Antibody Fv variants against a gammaproteobacterial PAS domain protein

The target is a PAS domain S-box-containing protein from Gammaproteobacteria, and the sequence used may be a single domain of it.

Target sequence: MITDREKLMETRRHCKDLKHTEIAVQSLDFSGSILDVSPAWLDAMGYQREEVIGRHFFEFLDKQSLMKVDSCFPRLKDFGYVDAVPLGLMRKDKSVLKVTLTGTSLYGPNGTFIRTFCELTPAANEQ

The site spans a target helix bearing Pro74, Asp78 and Phe79, loops bearing Gly80, Tyr81 and Asn110, and strands bearing Thr104, Tyr107, Phe117 and Glu119. The binder is an antibody Fv.

Starting design: VH: EVQLVQSGAEVKKPGASVKVSCKASGYDPGPLVIHWVRQAPGQGLEWIGGISIDILITIYRRKFQGRVTMTADTSTSTVYMELSSLRSEDTAVYYCARQLGRRLAYWGQGTLVTVSS VL: DVQVTQSPSSLSASVGDRVTITCRSSQSTYLRYVGDFVSWYLHKPGKAPQLLIYEVSNRASGVPDRFSGSGSGTDFTLTISSLQPEDFATYYCMQIYRPPYTFGQGTKVEIK

Predicted starting complex, target first:
């Protein structure tokens, strides 16, 4: 029997599994390494999961996007939110996927950063 | 235990600037982000903006863009909010508040700024 | 921008009454995988605001059990199950979902 149902429910609220989401989502640790990605992310980028987990997200960005994330990743970690950041992502086949990234950060009860959750949506003028 | 101590009350003339300080002590783990919120007489709370002390990145409400500047001294854990081109409508109590996760968990005592002609 | 609107603007109540205050946002505050970012604050004249409830339903440290929060999406509620003398104050909801962060206009709870 679970002795503290309220603690268990709070723990489950912070432990999300991306395997069942239908949208492109990624989750990064404090350093920017990929903790998890959704199946839609893998499909859009042309990678297998084992090729991606543990790699730094910046490895998947075009050069213009690297400059953007240098400023917005610290902001995401500190303020907990970034909205509609336009990025170019490098697919496995070397083509560029243009997306808009919106992200949030998950924190523990004492304010310690845990991880990000970022949604990627196709840019409005994507071909 | 987190504490935020603000500078004392200010009286200013229209067109002047005011700089309010907020010294943080007793930090919890995690990013140190300070927000500024004001309350004019007879009005509700109004968010002005925020600053991350460690990386010196700011966000401002559009209404205050161009008139507000937030800075920090990381060696003293002190944040400053400067509001320029003061008007009588800027008369308010100004609060600093520390963000903990996604909430304003700790608040300073407030600083009354009076703008009078 | 996300606006939040409180109801009522004021109310009169007696010690021991159950009080309900509502907060409606102009758009959903739900962030996938995390939840809703609505918090509630108590404010008395001459005092700093005090955090009561964060992330809709979590009580801040030291906040009595008579305070509870509920809701999702666009509709949120603060409930005080049995009003005490120290609870006569102005209450604000706040969205910290996305900048600019916004407060409701406030609900003043007065002694009847």
């Amino acid at each position: 029997m679970i002795t503290d149902r309220e603690k268990l429910m709070e723990t489950r609220r912070h432990c999300k599994d991306l395997k069942h989401t239908e949208i492109a989502v990624q989750s990064l640790d404090f350093s920017g390494s990929i903790l998890d990605v959704s199946p839609a992310w893998l499909d859009a980028m042309g990678y297998q999961r084992e090729e991606v987990i543990g790699r730094h997200f910046f490895e998947f960005l075009d050069k213009q996007s690297l400059m953007k994330v240098d400023s917005c990743f610290p902001r995401l970690k500190d303020f907990g939110y970034v909205d509609a950041v336009p990025l170019g992502l490098m697919r496995k086949d070397k083509s560029v996927l243009k997306v808009t990234l919106t992200g949030t950060s998950l924190y523990g009860p004492n304010g310690t950063f845990i991880r990000t959750f970022c949604e990627l949506t196709p840019a409005a003028n994507e071909q | 235990e987190v504490q935020l101590v603000q500078s004392g009350a200010e009286v200013k003339k229209p067109g002047a600037s005011v700089k309010v300080s907020c010294k943080a002590s007793g930090y919890d783990p995690g990013p140190l982000v300070i927000h500024w919120v004001r309350q004019a007489p007879g009005q509700g709370l109004e968010w002005i903006g925020g600053i991350s002390i460690d990386i010196l990145i700011t966000i401002y409400r559009r209404k205050f863009q161009g008139r507000v500047t937030m800075t920090a001294d990381t060696s003293t854990s002190t944040v400053y909010m400067e509001l320029s081109s003061l008007r009588s409508e800027d008369t308010a109590v100004y609060y600093c508040a520390r963000q903990l996760g996604r909430r304003l968990a700790y608040w300073g005592q407030g600083t009354l700024v009076t703008v009078s002609s | 921008d996300v606006q939040v609107t409180q109801s009522p603007s004021s109310l009169s109540a007696s010690v021991g009454d159950r009080v309900t205050i509502t907060c409606r946002s102009s758009q959903s505050t739900y962030l996938r995988y995390v939840g809703d970012f609505v918090s509630w604050y108590l404010h008395k004249p001459g005092k700093a605001p005090q955090l009561l409830i964060y992330e809709v339903s979590n009580r801040a440290s030291g906040v009595p059990d008579r305070f509870s929060g509920s809701g999702s999406g666009t509709d949120f509620t603060l409930t005080i199950s049995s009003l005490q003398p120290e609870d006569f104050a102005t209450y604000y909801c706040m969205q910290i979902y996305r900048p600019p962060y916004t407060f409701g206009q406030g609900t003043k709870v007065e002694i009847k």

HC and LC mark residues of the binder's heavy and light chains, numbered sequentially along each chain. All structures and effects on binding are computed predictions rather than measurements. Each mutant is made from and compared with the current lead, initially the starting design.

(1) HC Pro29 to Gln, together with HC Gln99 to Ser, is predicted to impair binding. In CDR-H1, the new glutamine hydrogen bonds to target Thr112, which the proline only grazes. In CDR-H3, however, the shorter serine loses the hydrogen bond from HC Gln99 to the backbone of target Phe79. LC Tyr101 now bonds to that backbone, but HC His35 stops packing against Phe79. A looser hold on this residue may explain the result, although neither edit is tested alone.

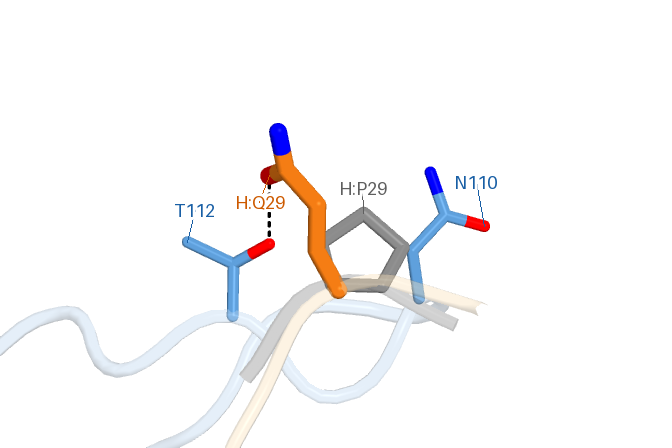
HC Pro29 to Gln beside target Asn110 and Thr112, with the old side chain in gray, the new one in orange and target residues in blue. Throughout, dashed lines are the polar contacts of just the one model drawn; the description keeps to bonds found in a majority of the models.

(2) HC Ile51 to Leu with LC Tyr33 to Phe leaves predicted affinity about the same, and neither edit is kept. Either side chain at HC position 51 only brushes target Phe79. In CDR-L1, phenylalanine gives up the hydrogen bond to target Thr21 and the contact with Lys16, but still rests on Leu18, Thr21, Val25 and Phe117. The ring therefore seems to matter more than its hydroxyl here.

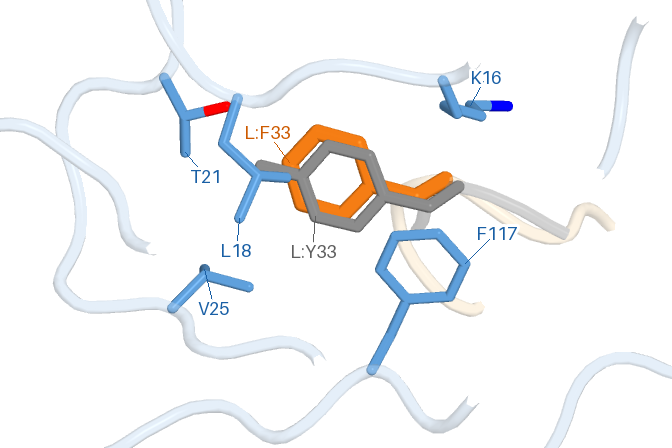
LC Tyr33 to Phe among target Lys16, Leu18, Thr21, Val25 and Phe117.

(3) With HC Val33 to Ala and HC Ile55 to Leu, computed binding goes down sharply. In the current lead, both residues lie against the target helix, the valine on Asp78 and Phe79 and the isoleucine on Pro74 and Asp78. The mutant cannot be placed reliably, so its contacts are unknown. Shrinking one branched side chain while reshaping the other plausibly spoils the fit to the helix.

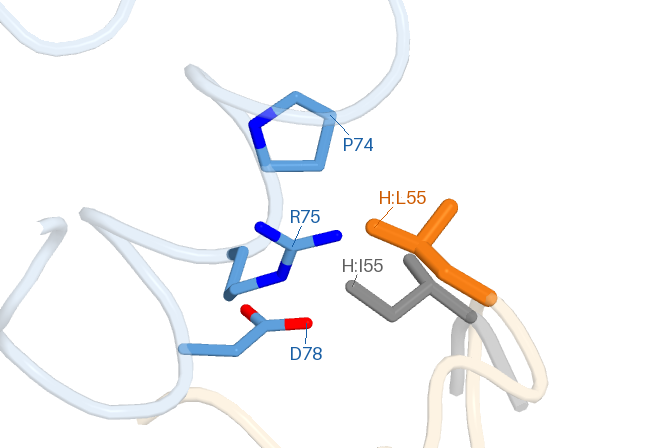
HC Ile55 to Leu near target Pro74, Arg75 and Asp78.

(4) The mutant carrying HC Ser52 to Lys and LC Arg32 to Phe is inferior by the score. Lysine replaces serine's hydrogen bond to target Asp78 with a salt bridge, but HC Pro31, His35 and Ile55 each lose packing on the helix, perhaps through crowding. Phenylalanine contacts target Ile23 and Val25 but forfeits arginine's salt bridge to Glu119. Either edit could be responsible.

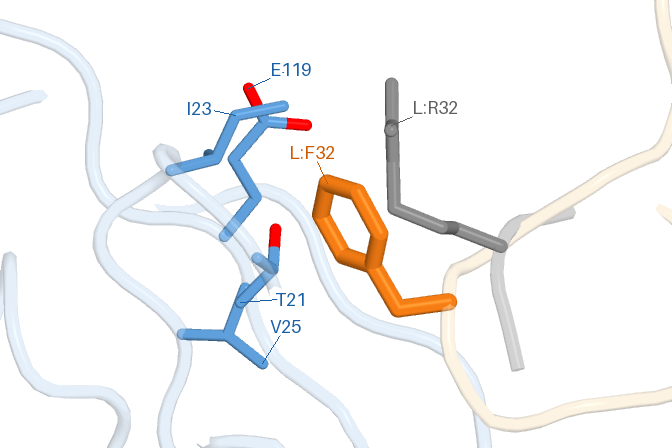
LC Arg32 to Phe with target Thr21, Ile23, Val25 and Glu119.

(5) HC Gly50 to Leu plus LC Tyr33 to Glu gives far lower predicted affinity. No dependable bound arrangement emerges, so any explanation rests on the old contacts. The glycine lies just within reach of target Phe79, where a bulky side chain may not fit. Glutamate brings a charge to a position that otherwise covers the nonpolar target residues Leu18, Val25 and Phe117.

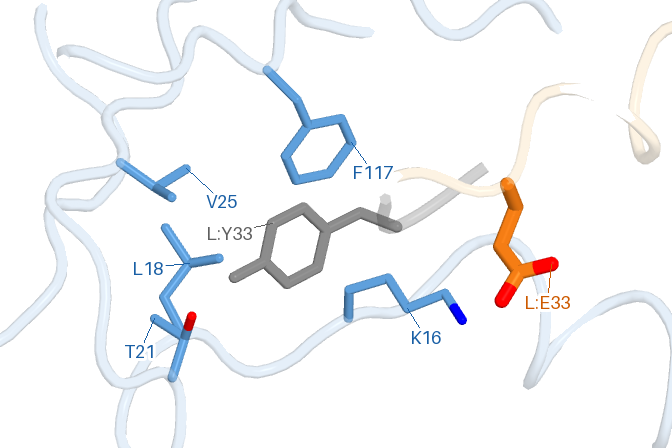
LC Tyr33 to Glu, overlaid on the earlier design's pose, with target Lys16, Leu18, Thr21, Val25 and Phe117.

(6) Pairing HC Gly50 to Phe with LC Leu31 to His is predicted to impair binding severely. In the current lead, the leucine contacts target Tyr81 and Thr104, but the mutant complex is too uncertain to interpret. This mutant and the previous one both enlarge HC Gly50, which suggests limited room beside target Phe79, although each also carries an LC edit.

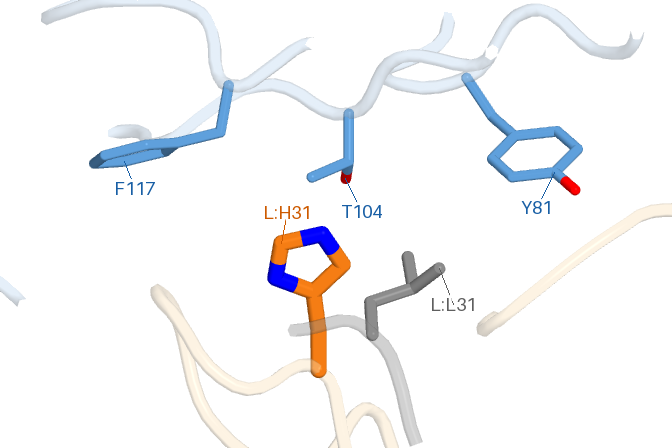
LC Leu31 to His near target Tyr81, Thr104 and Phe117.

(7) HC Arg102 to Gln makes little difference to computed binding and is not retained. Like arginine, glutamine hydrogen bonds to target Thr104 and the Gly80 backbone and lies against Tyr107. It loses packing on Gly80 and adds a bond to the Ser105 backbone. A positive charge appears unnecessary at this CDR-H3 position.

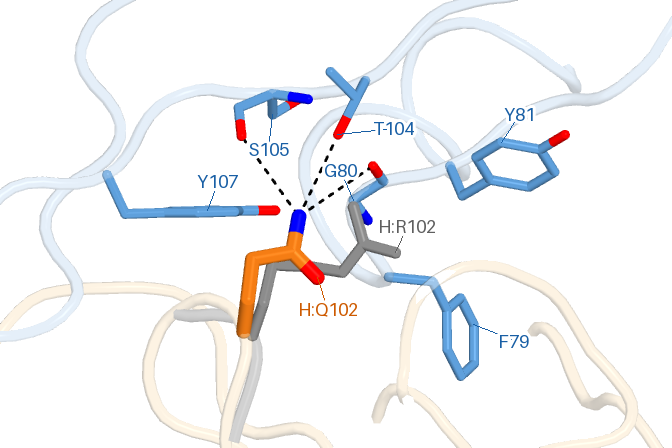
HC Arg102 to Gln with target Gly80, Thr104, Ser105 and Tyr107.

(8) LC Leu31 to Asn is predicted to improve binding, and this mutant becomes the current lead. Leucine packs against target Tyr81 and Thr104, whereas asparagine only skims Thr104. The contacts alone do not explain the gain. A small polar side chain may suit the neighboring hydroxyl groups better, or may let CDR-L1 settle differently.

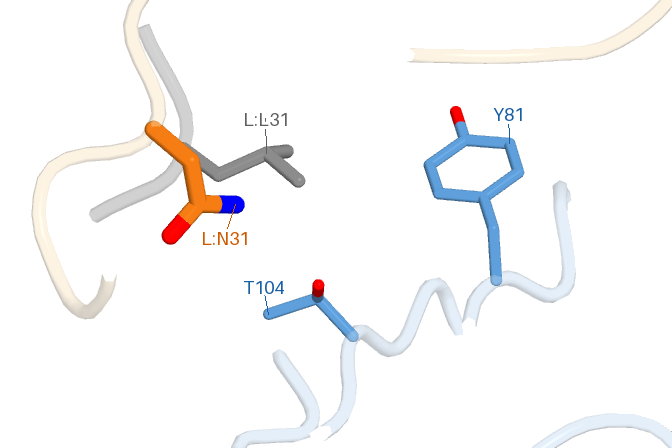
LC Leu31 to Asn beside target Tyr81 and Thr104.

(9) LC Val34 to Leu is about level with the current lead by the score, so valine stays. Both side chains sit against target Thr104, Leu106 and Phe117. This strand surface apparently accommodates the larger hydrophobic residue without benefiting from it.

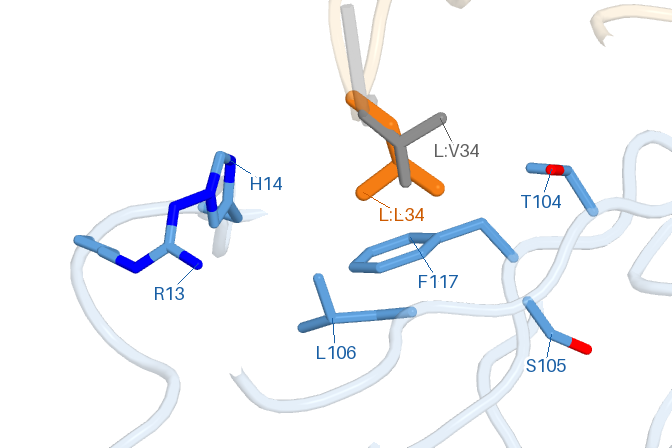
LC Val34 to Leu with target Thr104, Leu106 and Phe117.

(10) With HC Ile55 to Tyr and LC Phe37 to Leu, computed binding goes up, and both edits join LC Asn31 in the current lead. Tyrosine keeps isoleucine's contacts with target Pro74 and Asp78, and HC Ile57 now also reaches Pro74. LC position 37 loses its marginal contact with target Thr104, while LC Tyr33 gains packing on that residue and LC Val34 leaves target Phe117. A broad ring may cover the helix better, but rearrangement of CDR-L1 could equally contribute.

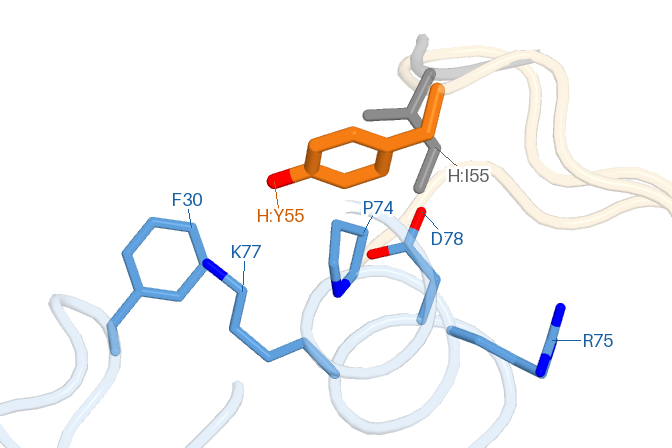
HC Ile55 to Tyr near target Phe30, Pro74, Arg75, Lys77 and Asp78.

(11) After LC Thr29 to Leu, predicted affinity is essentially unchanged, and the edit is dropped. Neither residue engages the target consistently, so the added hydrophobic surface has no evident partner. LC Val34 loses its contact with target Thr104 at no apparent cost.

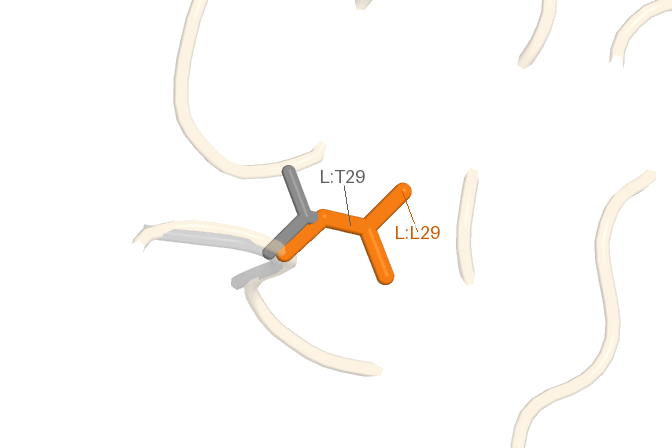
LC Thr29 to Leu, with no target residue close enough to be drawn.

(12) HC Asp28 to Thr has no clear effect on computed binding, and the current lead stands. Aspartate has no persistent target contact, while threonine just reaches target Asn110, against which HC Pro29 now packs. These peripheral contacts seem to add little.

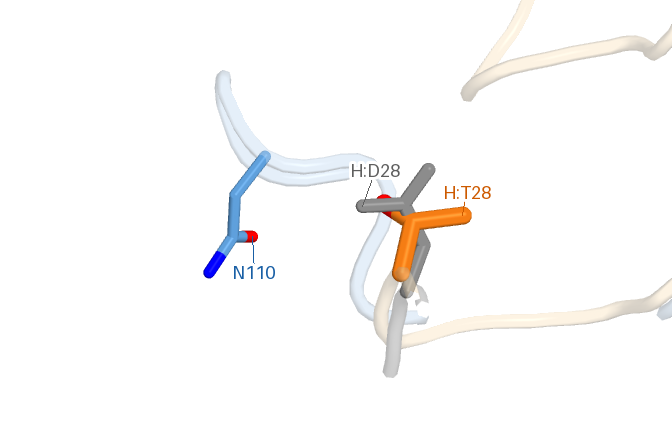
HC Asp28 to Thr beside target Asn110.

(13) LC Asn31 to Ile lowers predicted affinity. Asparagine, in the current lead, packs against target Thr104, and isoleucine adds Tyr81, as the original leucine does. HC Arg102 loses its hydrogen bond to Thr104, and LC Tyr33 shifts from target Val25 and Thr104 toward Lys16, Leu18 and Thr21. Together with mutant 8, this suggests that a bulky aliphatic residue here holds its neighbors in a less favorable arrangement.

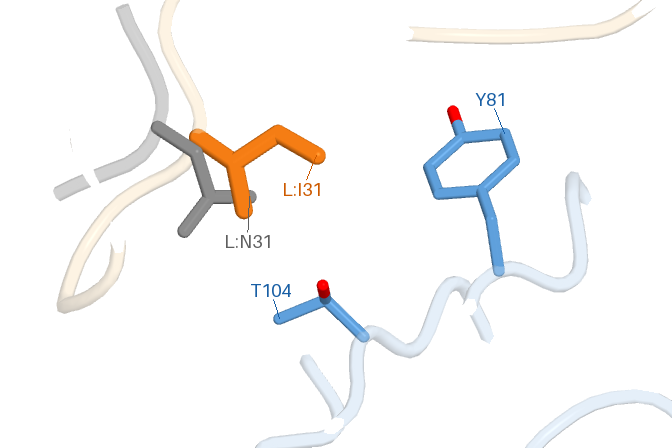
LC Asn31 to Ile with target Tyr81 and Thr104.

(14) HC Tyr55 to Phe combined with HC Arg102 to Leu is comparable by the score, and neither edit is adopted. Phenylalanine still covers target Pro74 and Asp78, so the hydroxyl looks dispensable. Leucine retains packing on target Tyr107 but lacks arginine's bonds to Gly80 and Thr104. LC Asn31 now hydrogen bonds to Thr104, which may compensate.

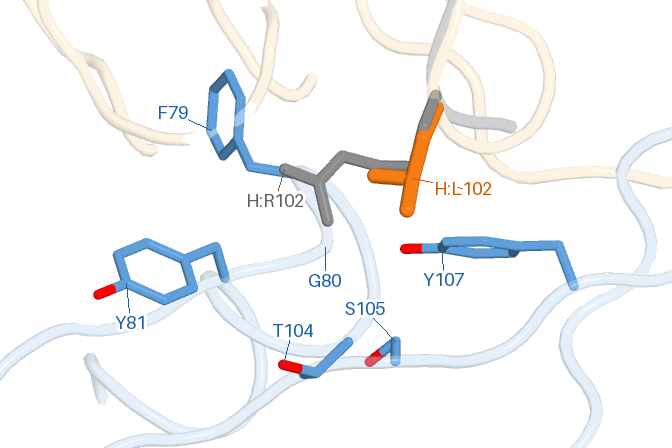
HC Arg102 to Leu near target Gly80, Thr104, Ser105 and Tyr107.

(15) HC Arg102 to Asn with LC Tyr33 to Met is predicted to impair binding greatly. Asparagine makes no stable target contact, losing both arginine's hydrogen bonds and the Tyr107 packing that glutamine and leucine preserve. Methionine lies on target Thr104, Leu106 and Phe117 but lacks tyrosine's contact with Val25 and hydrogen bond to Glu119. LC Val34 also loses packing, and LC Arg98 its hydrogen bond to target Tyr81. Insufficient reach in CDR-H3, loss of the CDR-L1 ring, or both may be the cause.

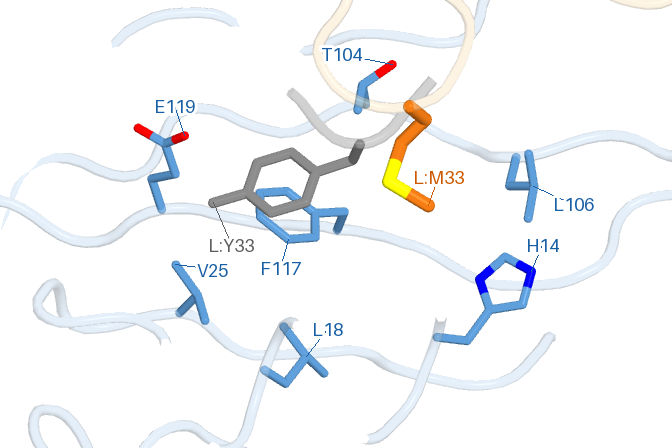
LC Tyr33 to Met among target Val25, Thr104, Leu106, Phe117 and Glu119.

The best design overall is mutant 10, which carries HC Ile55 to Tyr, LC Leu31 to Asn and LC Phe37 to Leu. Its predicted affinity is far higher than that of the starting design, and its interface is modelled with confidence.

Final design: VH: EVQLVQSGAEVKKPGASVKVSCKASGYDPGPLVIHWVRQAPGQGLEWIGGISIDYLITIYRRKFQGRVTMTADTSTSTVYMELSSLRSEDTAVYYCARQLGRRLAYWGQGTLVTVSS VL: DVQVTQSPSSLSASVGDRVTITCRSSQSTYNRYVGDLVSWYLHKPGKAPQLLIYEVSNRASGVPDRFSGSGSGTDFTLTISSLQPEDFATYYCMQIYRPPYTFGQGTKVEIK

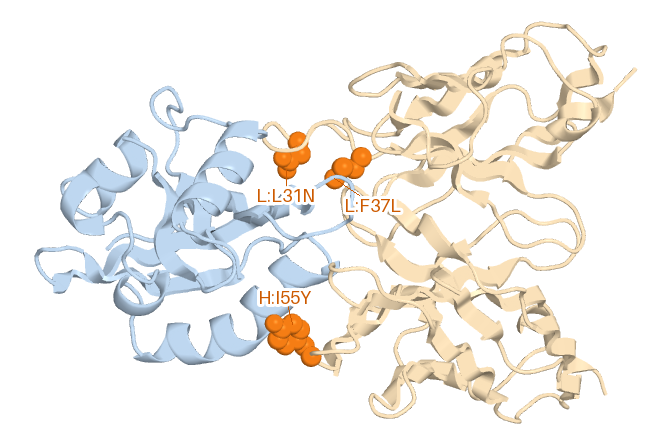
The final complex, with the target in pale blue, the binder in pale orange and side chains that differ from the start as orange spheres.

At the target helix, the predictions favor close packing around Pro74, Asp78 and Phe79. This comes from HC Val33 and His35, a small hydrogen-bonding residue at HC position 52, and an aromatic ring at HC position 55, whose benefit is not separated from that of LC Leu37. HC Gln99 bonds to the target backbone, while HC position 102 appears to need a side chain that reaches target Tyr107, whether charged or not.

Across the target strands, the predictions favor small, polar asparagine at LC position 31, an aromatic residue at 33 and valine or leucine at 34. Salt bridges from LC Arg32 to target Glu119 and from LC Arg98 to target Asp83 complete the interface. The clearest thing to avoid is leucine or isoleucine at LC position 31. Paired edits also argue, less directly, against bulk at HC positions 50 and 52, shorter side chains at HC positions 33 and 99, asparagine at HC position 102, and removal of the ring at LC position 33.